A tryptophan on a helix of the target, the beta subunit of geranylgeranyl transferase type-2, stood out at this site, among small and aliphatic residues bordered by charges. All structures and outcomes described here were computed, and none was checked by experiment.

Target sequence: MSEYLRMSGIYWGLTVMDLMGQLHRMNKEEILAFIKSCQHECGGMSASIGHDPHLLYTLSAVQILTLYDSIDVIDVDKVVAYVQSLQKEDGSFAGDIWGEIDTRFSFCAVATLALLGKLDAINVEKAIEFVLSCMNFDGGFGCRPGSESHAGQDSWP

Starting binder: QKFSPKTQRKKALHDKKFKFAGSLSKDEASEFLDAMSESVKEFGNGDDDLVEAFSDAVDDVKEEVKEDDDDDGSVSSNFLELLIRKLRN

In silico complex, binder last:
Amino acid sequence: MSEYLRMSGIYWGLTVMDLMGQLHRMNKEEILAFIKSCQHECGGMSASIGHDPHLLYTLSAVQILTLYDSIDVIDVDKVVAYVQSLQKEDGSFAGDIWGEIDTRFSFCAVATLALLGKLDAINVEKAIEFVLSCMNFDGGFGCRPGSESHAGQDSWP
Amino acid sequence: QKFSPKTQRKKALHDKKFKFAGSLSKDEASEFLDAMSESVKEFGNGDDDLVEAFSDAVDDVKEEVKEDDDDDGSVSSNFLELLIRKLRN
């Protein structure tokens, strides 16, 4: 099994079980303990223990906690600070500290904060402006304006 | 028909999840299906009937996704809805 898919696999599996009316068959306590163990000091969530935090897994973790009405299991203020720290001046979001920009990460950031009731922690107007600028350039949602020419930003800071 | 704020949030979450899942490639959907099955195995409380039923349904859905030769590059049916139908039967 790919460890980077663990958090997402849990969320999708739980969602199916919940839609089946069978969520009670899953071990809530172990799942909540796993999620808590995935929160890093910066506030972000990793896909599994020992992996780096990222917006993709932060959203999945918050979705699981929302499903279980258990958001208070994690340090919410730290999650909010993590997401806030990833917004750039143009309103875009990096997915993690390594700085890759993608409109999917804008969705992750906004959805995470919406589920937490903390949208005020980011510049929502600039987030929308960035996403719209990607739609105008690509005729759809690309990762950022001119994304094909900037896709090679793989330099480590 | 009005829902509590928590129920409304849960419904919105499911709507977004299904739309996002519907944009996955066949290979990505297969990987998520496998990860879902492993999650049920790990966190299913040793419920062998659940684990077997879920794993069998995942295998069936993976086979149906492969057989769907829809040429538009998207999953022609929502694999999560297929999985739920398999589990209900």

At the start, binder Phe32, Met36 and Leu80 gathered around that tryptophan, target Trp12. Binder Phe43 lay against target Ile10, Ile31 and Phe34, while binder Glu42 and Asp47 formed salt bridges with target Arg6 and Arg25.

## Candidate 1: L13A/F18L/E38N

Binder Leu13 and Phe18, in helix 1, had no stable target contacts, and Glu38, in helix 2, touched target Met1. The mutations were predicted to be tolerated but brought no gain and were not kept. The pose shifted, Ala13 and Leu18 stayed unengaged, and Asn38 still reached Met1, suggesting that this contact needed no charge.

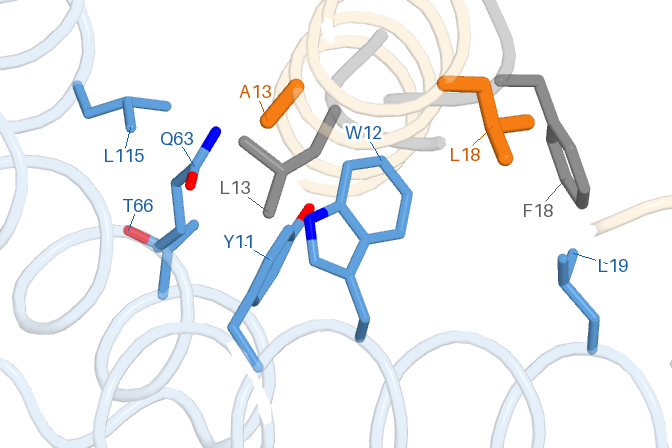
L13A and F18L near target Tyr11, Trp12 and Leu19, with old side chains in gray, new ones in orange and target residues in blue. Only one of the repeated predictions is pictured each time, with dashes for its possible hydrogen bonds; some don't hold up in repeat predictions, and the text doesn't count them.

## Candidate 2: F20R/D47S/I84L

Binder Phe20 grazed target Trp12, loop residue Asp47 paired with target Arg25, and Ile84, in helix 4, rested on target Leu19 and Met20. Predicted affinity fell sharply. In a shifted pose, Leu84 kept both partners, Arg20 had none, and Ser47 only brushed Arg25. The lost salt bridge was a plausible cause, though it was not isolated.

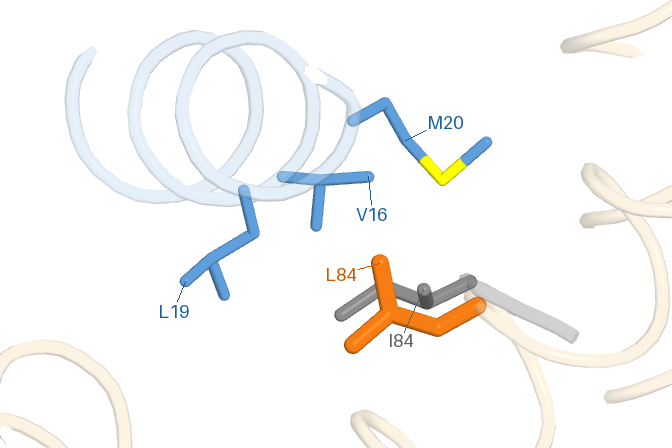
I84L beside target Val16, Leu19 and Met20.

## Candidate 3: L13K/M36L/F54K

Binder Leu13 was unengaged, Met36 lay across target Trp12, Gly13 and Val16, and Phe54, in helix 3, covered target Val16 and Met17. The calculation strongly disfavored this set. It could not place the binder reliably, so no new contacts could be read. A charged lysine at 54 or a branched leucine at 36 may have suited this nonpolar surface poorly.

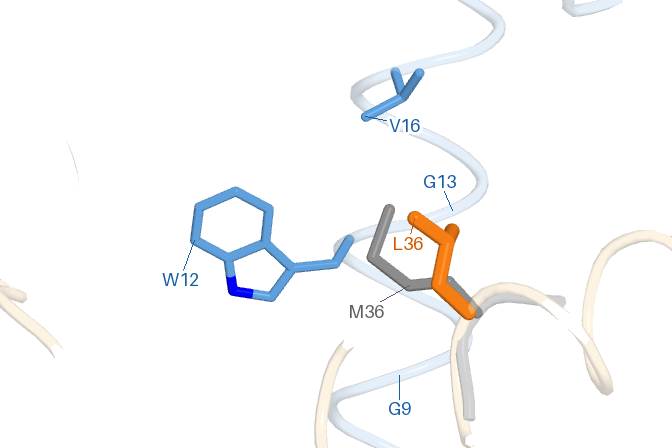
M36L with target Gly9, Trp12, Gly13 and Val16.

## Candidate 4: H14K/K17S/S39A

Binder His14 and Lys17 lacked lasting contacts, while Ser39, in helix 2, hydrogen-bonded to the backbone of target Gly9 and Ile10. Predicted affinity hardly changed, and the starting design stayed. The pose moved, with Lys14 forming a salt bridge to target Asp18 and Ser17 a hydrogen bond to target Tyr11. These gains may have offset the bonds that Ala39 could not make.

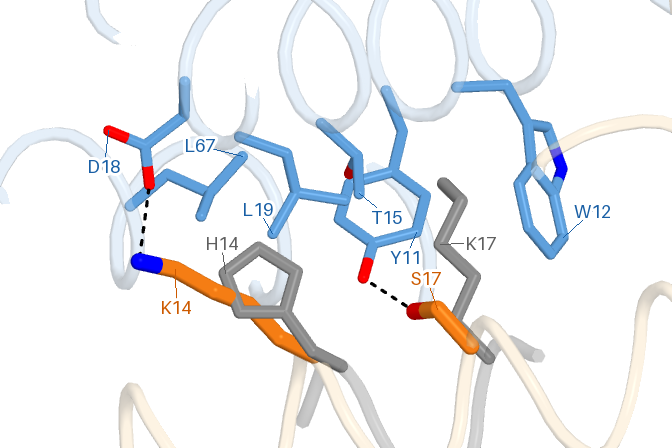
K17S and H14K near target Tyr11, Trp12, Thr15 and Asp18.

## Candidate 5: F20E/F32M/N89Q

Binder Phe20 skimmed target Trp12, Phe32 touched target Leu5, Ser8 and Trp12, and terminal Asn89 was free. The combination was predicted to be advantageous and became the best design so far.

Met32 kept Ser8 and Trp12, Glu20 settled against Trp12, and Gln89 remained free. Binder Leu24 also reached Trp12, and binder His14 hydrogen-bonded to target Asp18. Replacing two bulky rings with flexible chains perhaps let helix 1 sit closer, but neither mutation could be credited alone.

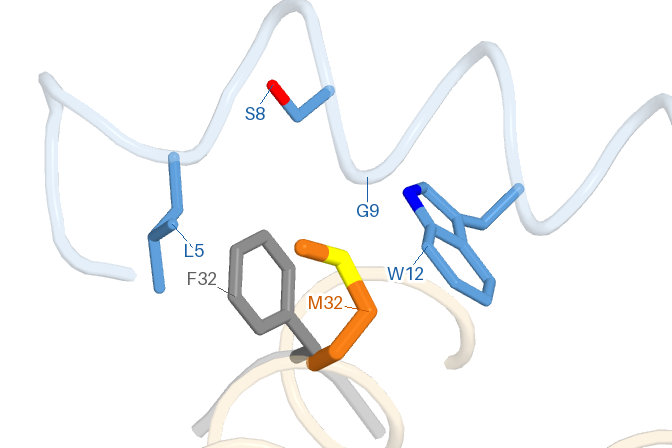
F32M among target Leu5, Ser8, Gly9 and Trp12.

## Candidate 6: V40I/G44A/D48K

Binder Val40, in helix 2, touched target Met26, loop residue Gly44 grazed target Arg25 and Met26, and Asp48 had no partner. The calculation was indifferent, and the mutations were not retained. The longer Ile40 additionally reached target Met17, while Ala44 and Lys48 added nothing. Any benefit from the extra contact was evidently small or canceled out.

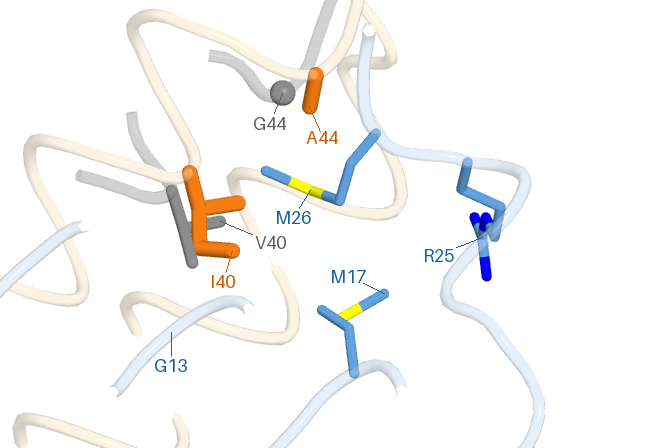
V40I and G44A near target Met17, Arg25 and Met26.

## Candidate 7: K17L/K19S/V40I

Binder Lys17 by now lay against target Tyr11, Trp12 and Thr15, Lys19 was unengaged, and Val40 touched target Met26. Predicted affinity rose, making this the best design so far.

Leu17 kept the lysine's partners, Ile40 again reached target Met17, and Ser19 made no contact. Since V40I had brought no net gain in candidate 6, K17L was the likelier contributor. Leucine can cover aromatic rings without carrying a charge that must shed water.

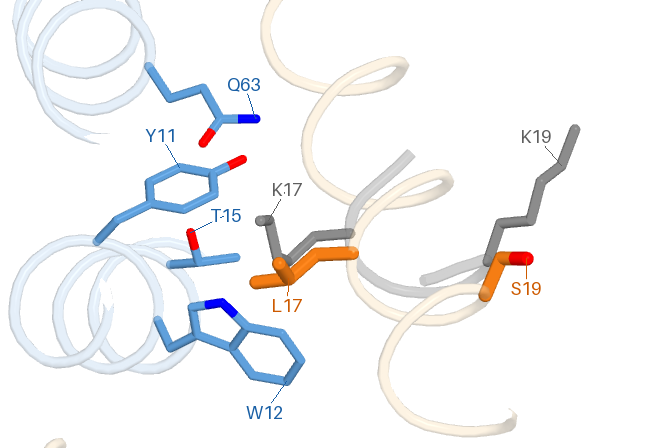
K17L and K19S with target Tyr11, Trp12, Thr15 and Gln63.

## Candidate 8: K6A/L17R/L50K

Binder Lys6 formed a salt bridge with target Asp69, Leu17 covered target Tyr11, Trp12 and Thr15, and Leu50, in helix 3, touched target Met17 and Arg25. This set was predicted to be severely damaging. Ala6 lost the bridge, although Arg17 hydrogen-bonded to target Gln63. Lys50 left Met17 but stayed beside Arg25, where like charges may have repelled. Binder Met36 and Ile40 also lost nonpolar contacts.

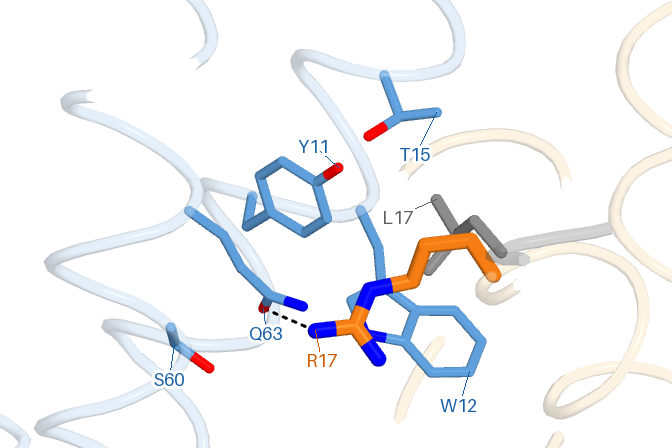
L17R near target Tyr11, Trp12, Thr15 and Gln63.

## Candidate 9: K16V/E20S/A21P

In binder helix 1, Lys16 had no partner, while Glu20 and Ala21 both touched target Trp12. Predicted affinity fell. None of the new residues held a contact, and binder Leu13 lost target Thr66 and Leu115. Serine was probably too short to reach the tryptophan, and proline, lacking a backbone amide hydrogen, may have distorted the helix.

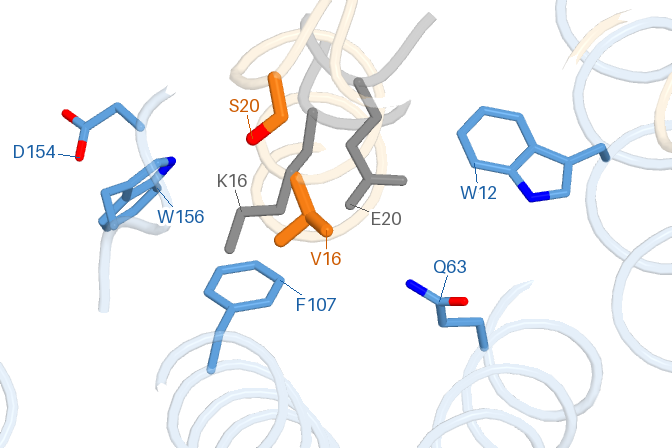
K16V and E20S with target Trp12, Gln63 and Phe107.

## Candidate 10: A12L/A21P/S39A

Binder Ala12 was free, Ala21 touched target Trp12, and Ser39 bonded to the backbone of target Gly9 and Ile10. The calculation disfavored the mutations. Leu12 gained target Leu115 and Pro21 kept Trp12, but Ala39 lost the hydrogen bonds and binder His14 lost its bond to target Asp18. With S39A tolerated in candidate 4, the proline was a reasonable suspect.

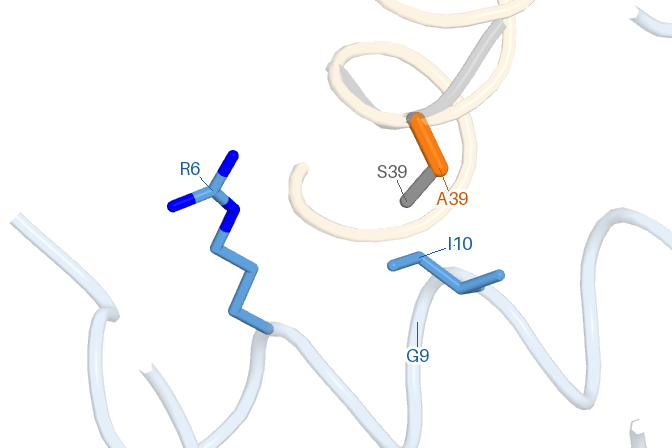
S39A beside target Arg6, Gly9 and Ile10.

## Candidate 11: M32Q/F79W/R88I

Binder Met32 touched target Ser8 and Trp12. In helix 4, Phe79 also met Trp12, and Arg88 bonded to the backbone of target Leu19 and lay on target Met20. All three together were predicted to be tolerated, without displacing the best design so far. Gln32 hydrogen-bonded to Ser8, Gln32 and Trp79 both held Trp12, and Ile88 kept only Met20. Preserved coverage of the tryptophan and methionine may explain the even result.

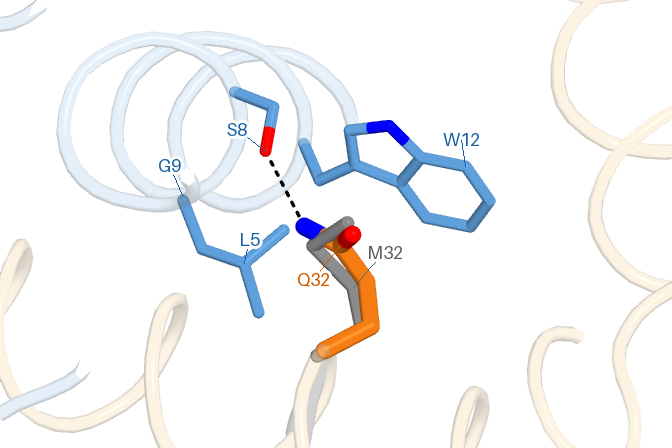
M32Q among target Leu5, Ser8, Gly9 and Trp12.

## Candidate 12: G44S/F79E/I84V

Binder Gly44 lay loosely by target Arg25 and Met26, Phe79 touched target Trp12, and Ile84 covered target Leu19 and Met20. The set was predicted to be damaging. Ser44 remained peripheral, Glu79 lost Trp12, and Val84 exchanged its partners for target Val16. Helix 4 probably gave up useful nonpolar coverage.

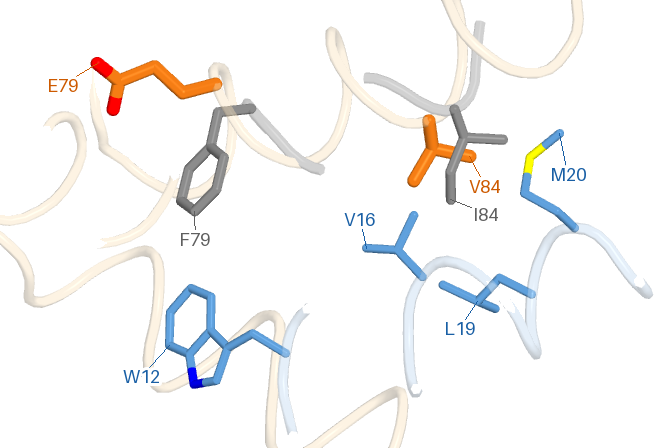
I84V and F79E with target Trp12, Val16, Leu19 and Met20.

## Candidate 13: S39A/G44A/F79E

Binder Ser39 bonded to the backbone of target Gly9 and Ile10, Gly44 brushed target Arg25 and Met26, and Phe79 met target Trp12. Predicted affinity dropped. Ala39 kept only its Ile10 contact, Ala44 stayed marginal, and Glu79 again left Trp12. Both alanines had appeared in tolerated candidates, which pointed toward the loss of the aromatic ring.

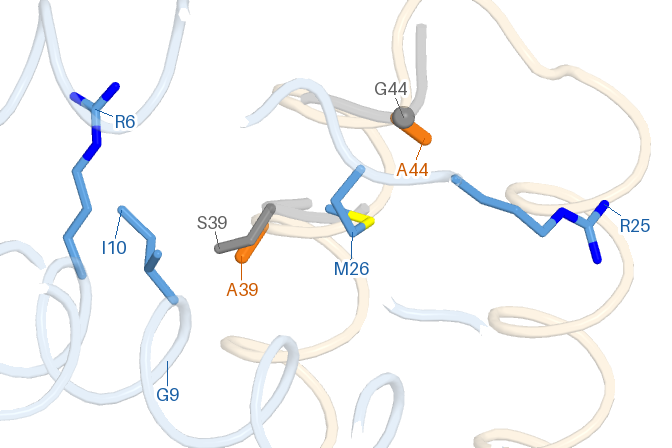
S39A and G44A near target Gly9, Ile10, Arg25 and Met26.

## Candidate 14: R9E/A35F/S39L

Binder Arg9 touched target Thr66, Ala35 touched target Met1, and Ser39 bonded to the backbone of target Gly9 and Ile10. The calculation went heavily against this candidate. Glu9 kept Thr66, Phe35 moved onto target Leu5 and Arg6, and Leu39 met Gly9 and Ile10 without hydrogen bonds. Binder Glu38 and Phe54 lost target Met1 and Val16, respectively, suggesting that the added bulk wedged the helices apart.

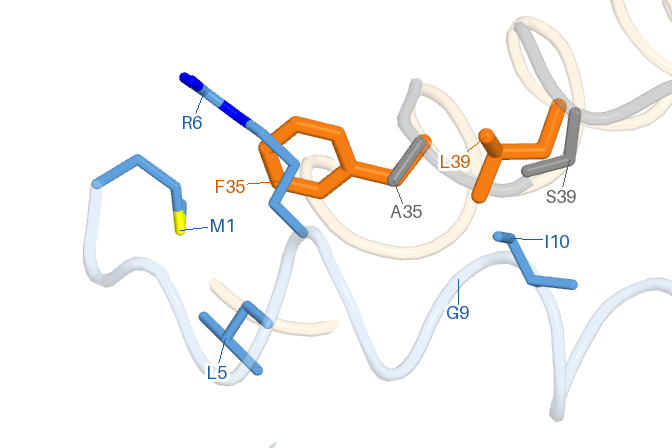
S39L and A35F against target Met1, Leu5, Arg6, Gly9 and Ile10.

## Candidate 15: K16Q/A21P/I84V

Binder Lys16 was unengaged, Ala21 touched target Trp12, and Ile84 rested on target Leu19 and Met20. These mutations lowered predicted affinity. Val84 kept both partners and Gln16 grazed target Arg104, but Pro21 lost Trp12. The pose shifted and binder Lys10 lost its salt bridge to target Asp18, again consistent with proline disturbing helix 1.

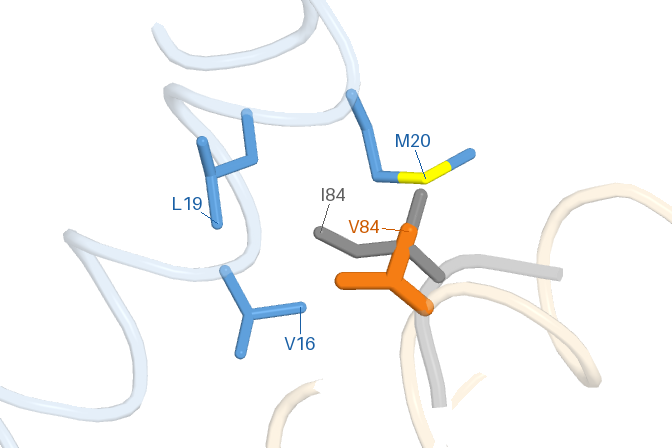
I84V beside target Val16, Leu19 and Met20.

## Candidate 16: S39V/E42Y/L87K

Binder Ser39 bonded to the backbone of target Gly9 and Ile10, Glu42 paired with target Arg6, and Leu87 touched target Met20. Predicted affinity fell steeply. Val39 could not hydrogen-bond through its side chain, Tyr42 gave up the salt bridge and only skimmed target Glu30, and Lys87 brought a charge to Met20. Binder Asn45 also lost its bonds to target Arg25 and Asn27, so several losses probably added up.

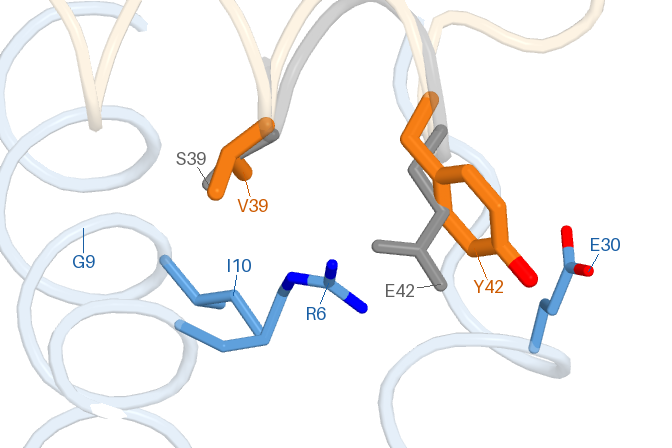
S39V and E42Y near target Arg6, Gly9, Ile10 and Glu30.

## Candidate 17: L17R/E38D/N45Q

Binder Leu17 covered target Tyr11, Trp12 and Thr15, Glu38 touched target Met1, and loop residue Asn45 bonded to target Asn27 and the backbone of target Arg25. The set was disfavored by the calculation. Arg17 and Asp38 kept the same partners, but Gln45 lost the Asn27 hydrogen bond and binder Leu24 left Trp12. Restoring a charge at 17 or lengthening residue 45 could have been responsible.

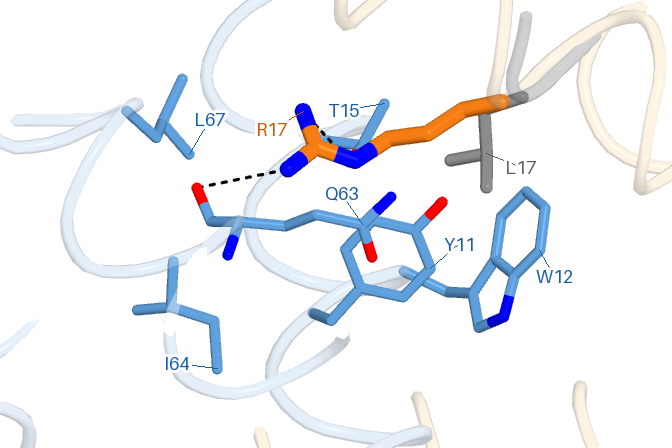
L17R with target Tyr11, Trp12, Thr15 and Gln63.

Candidate 7 was the best design overall, carrying K17L/K19S/F20E/F32M/V40I/N89Q. The calculation favored it far above the start and modelled its interface with confidence.

Final binder: QKFSPKTQRKKALHDKLFSEAGSLSKDEASEMLDAMSESIKEFGNGDDDLVEAFSDAVDDVKEEVKEDDDDDGSVSSNFLELLIRKLRQ

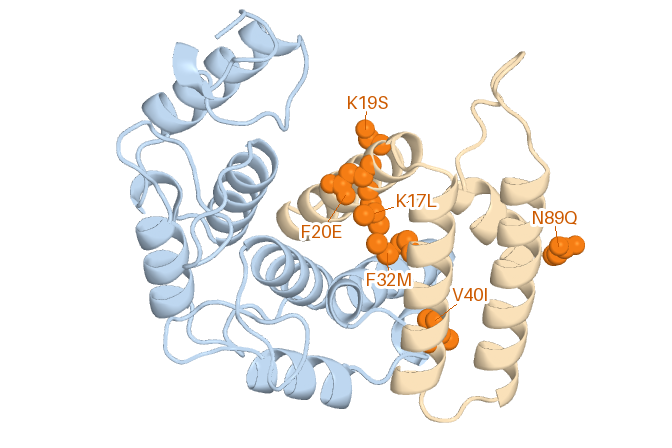
The final complex, with the target in pale blue, the binder in pale orange and side chains that differ from the start as orange spheres.

The predictions favored a binder that surrounded target Trp12, with leucine at binder position 17, methionine or glutamine at 32, methionine at 36 and an aromatic ring at 79. The adjoining target surface of Val16, Met17, Leu19 and Met20 was best served by nonpolar binder residues Ile40, Leu50, Phe54, Ile84 and Leu87. Binder Phe43, never varied, covered target Ile10, Ile31 and Phe34.

Against target Gly9 and Ile10, the predictions favored a small residue at binder position 39, preferably serine. Around the rim, they favored keeping binder Lys6, Glu42 and Asp47 opposite target Asp69, Arg6 and Arg25, and binder Asn45 beside target Asn27. Disfavored candidates carried proline at 21, bulk at 35 or 39, arginine at 17, charges at 50, 54, 79 or 87, or broken salt bridges. Because mutations always came in groups, each of these preferences remained an inference.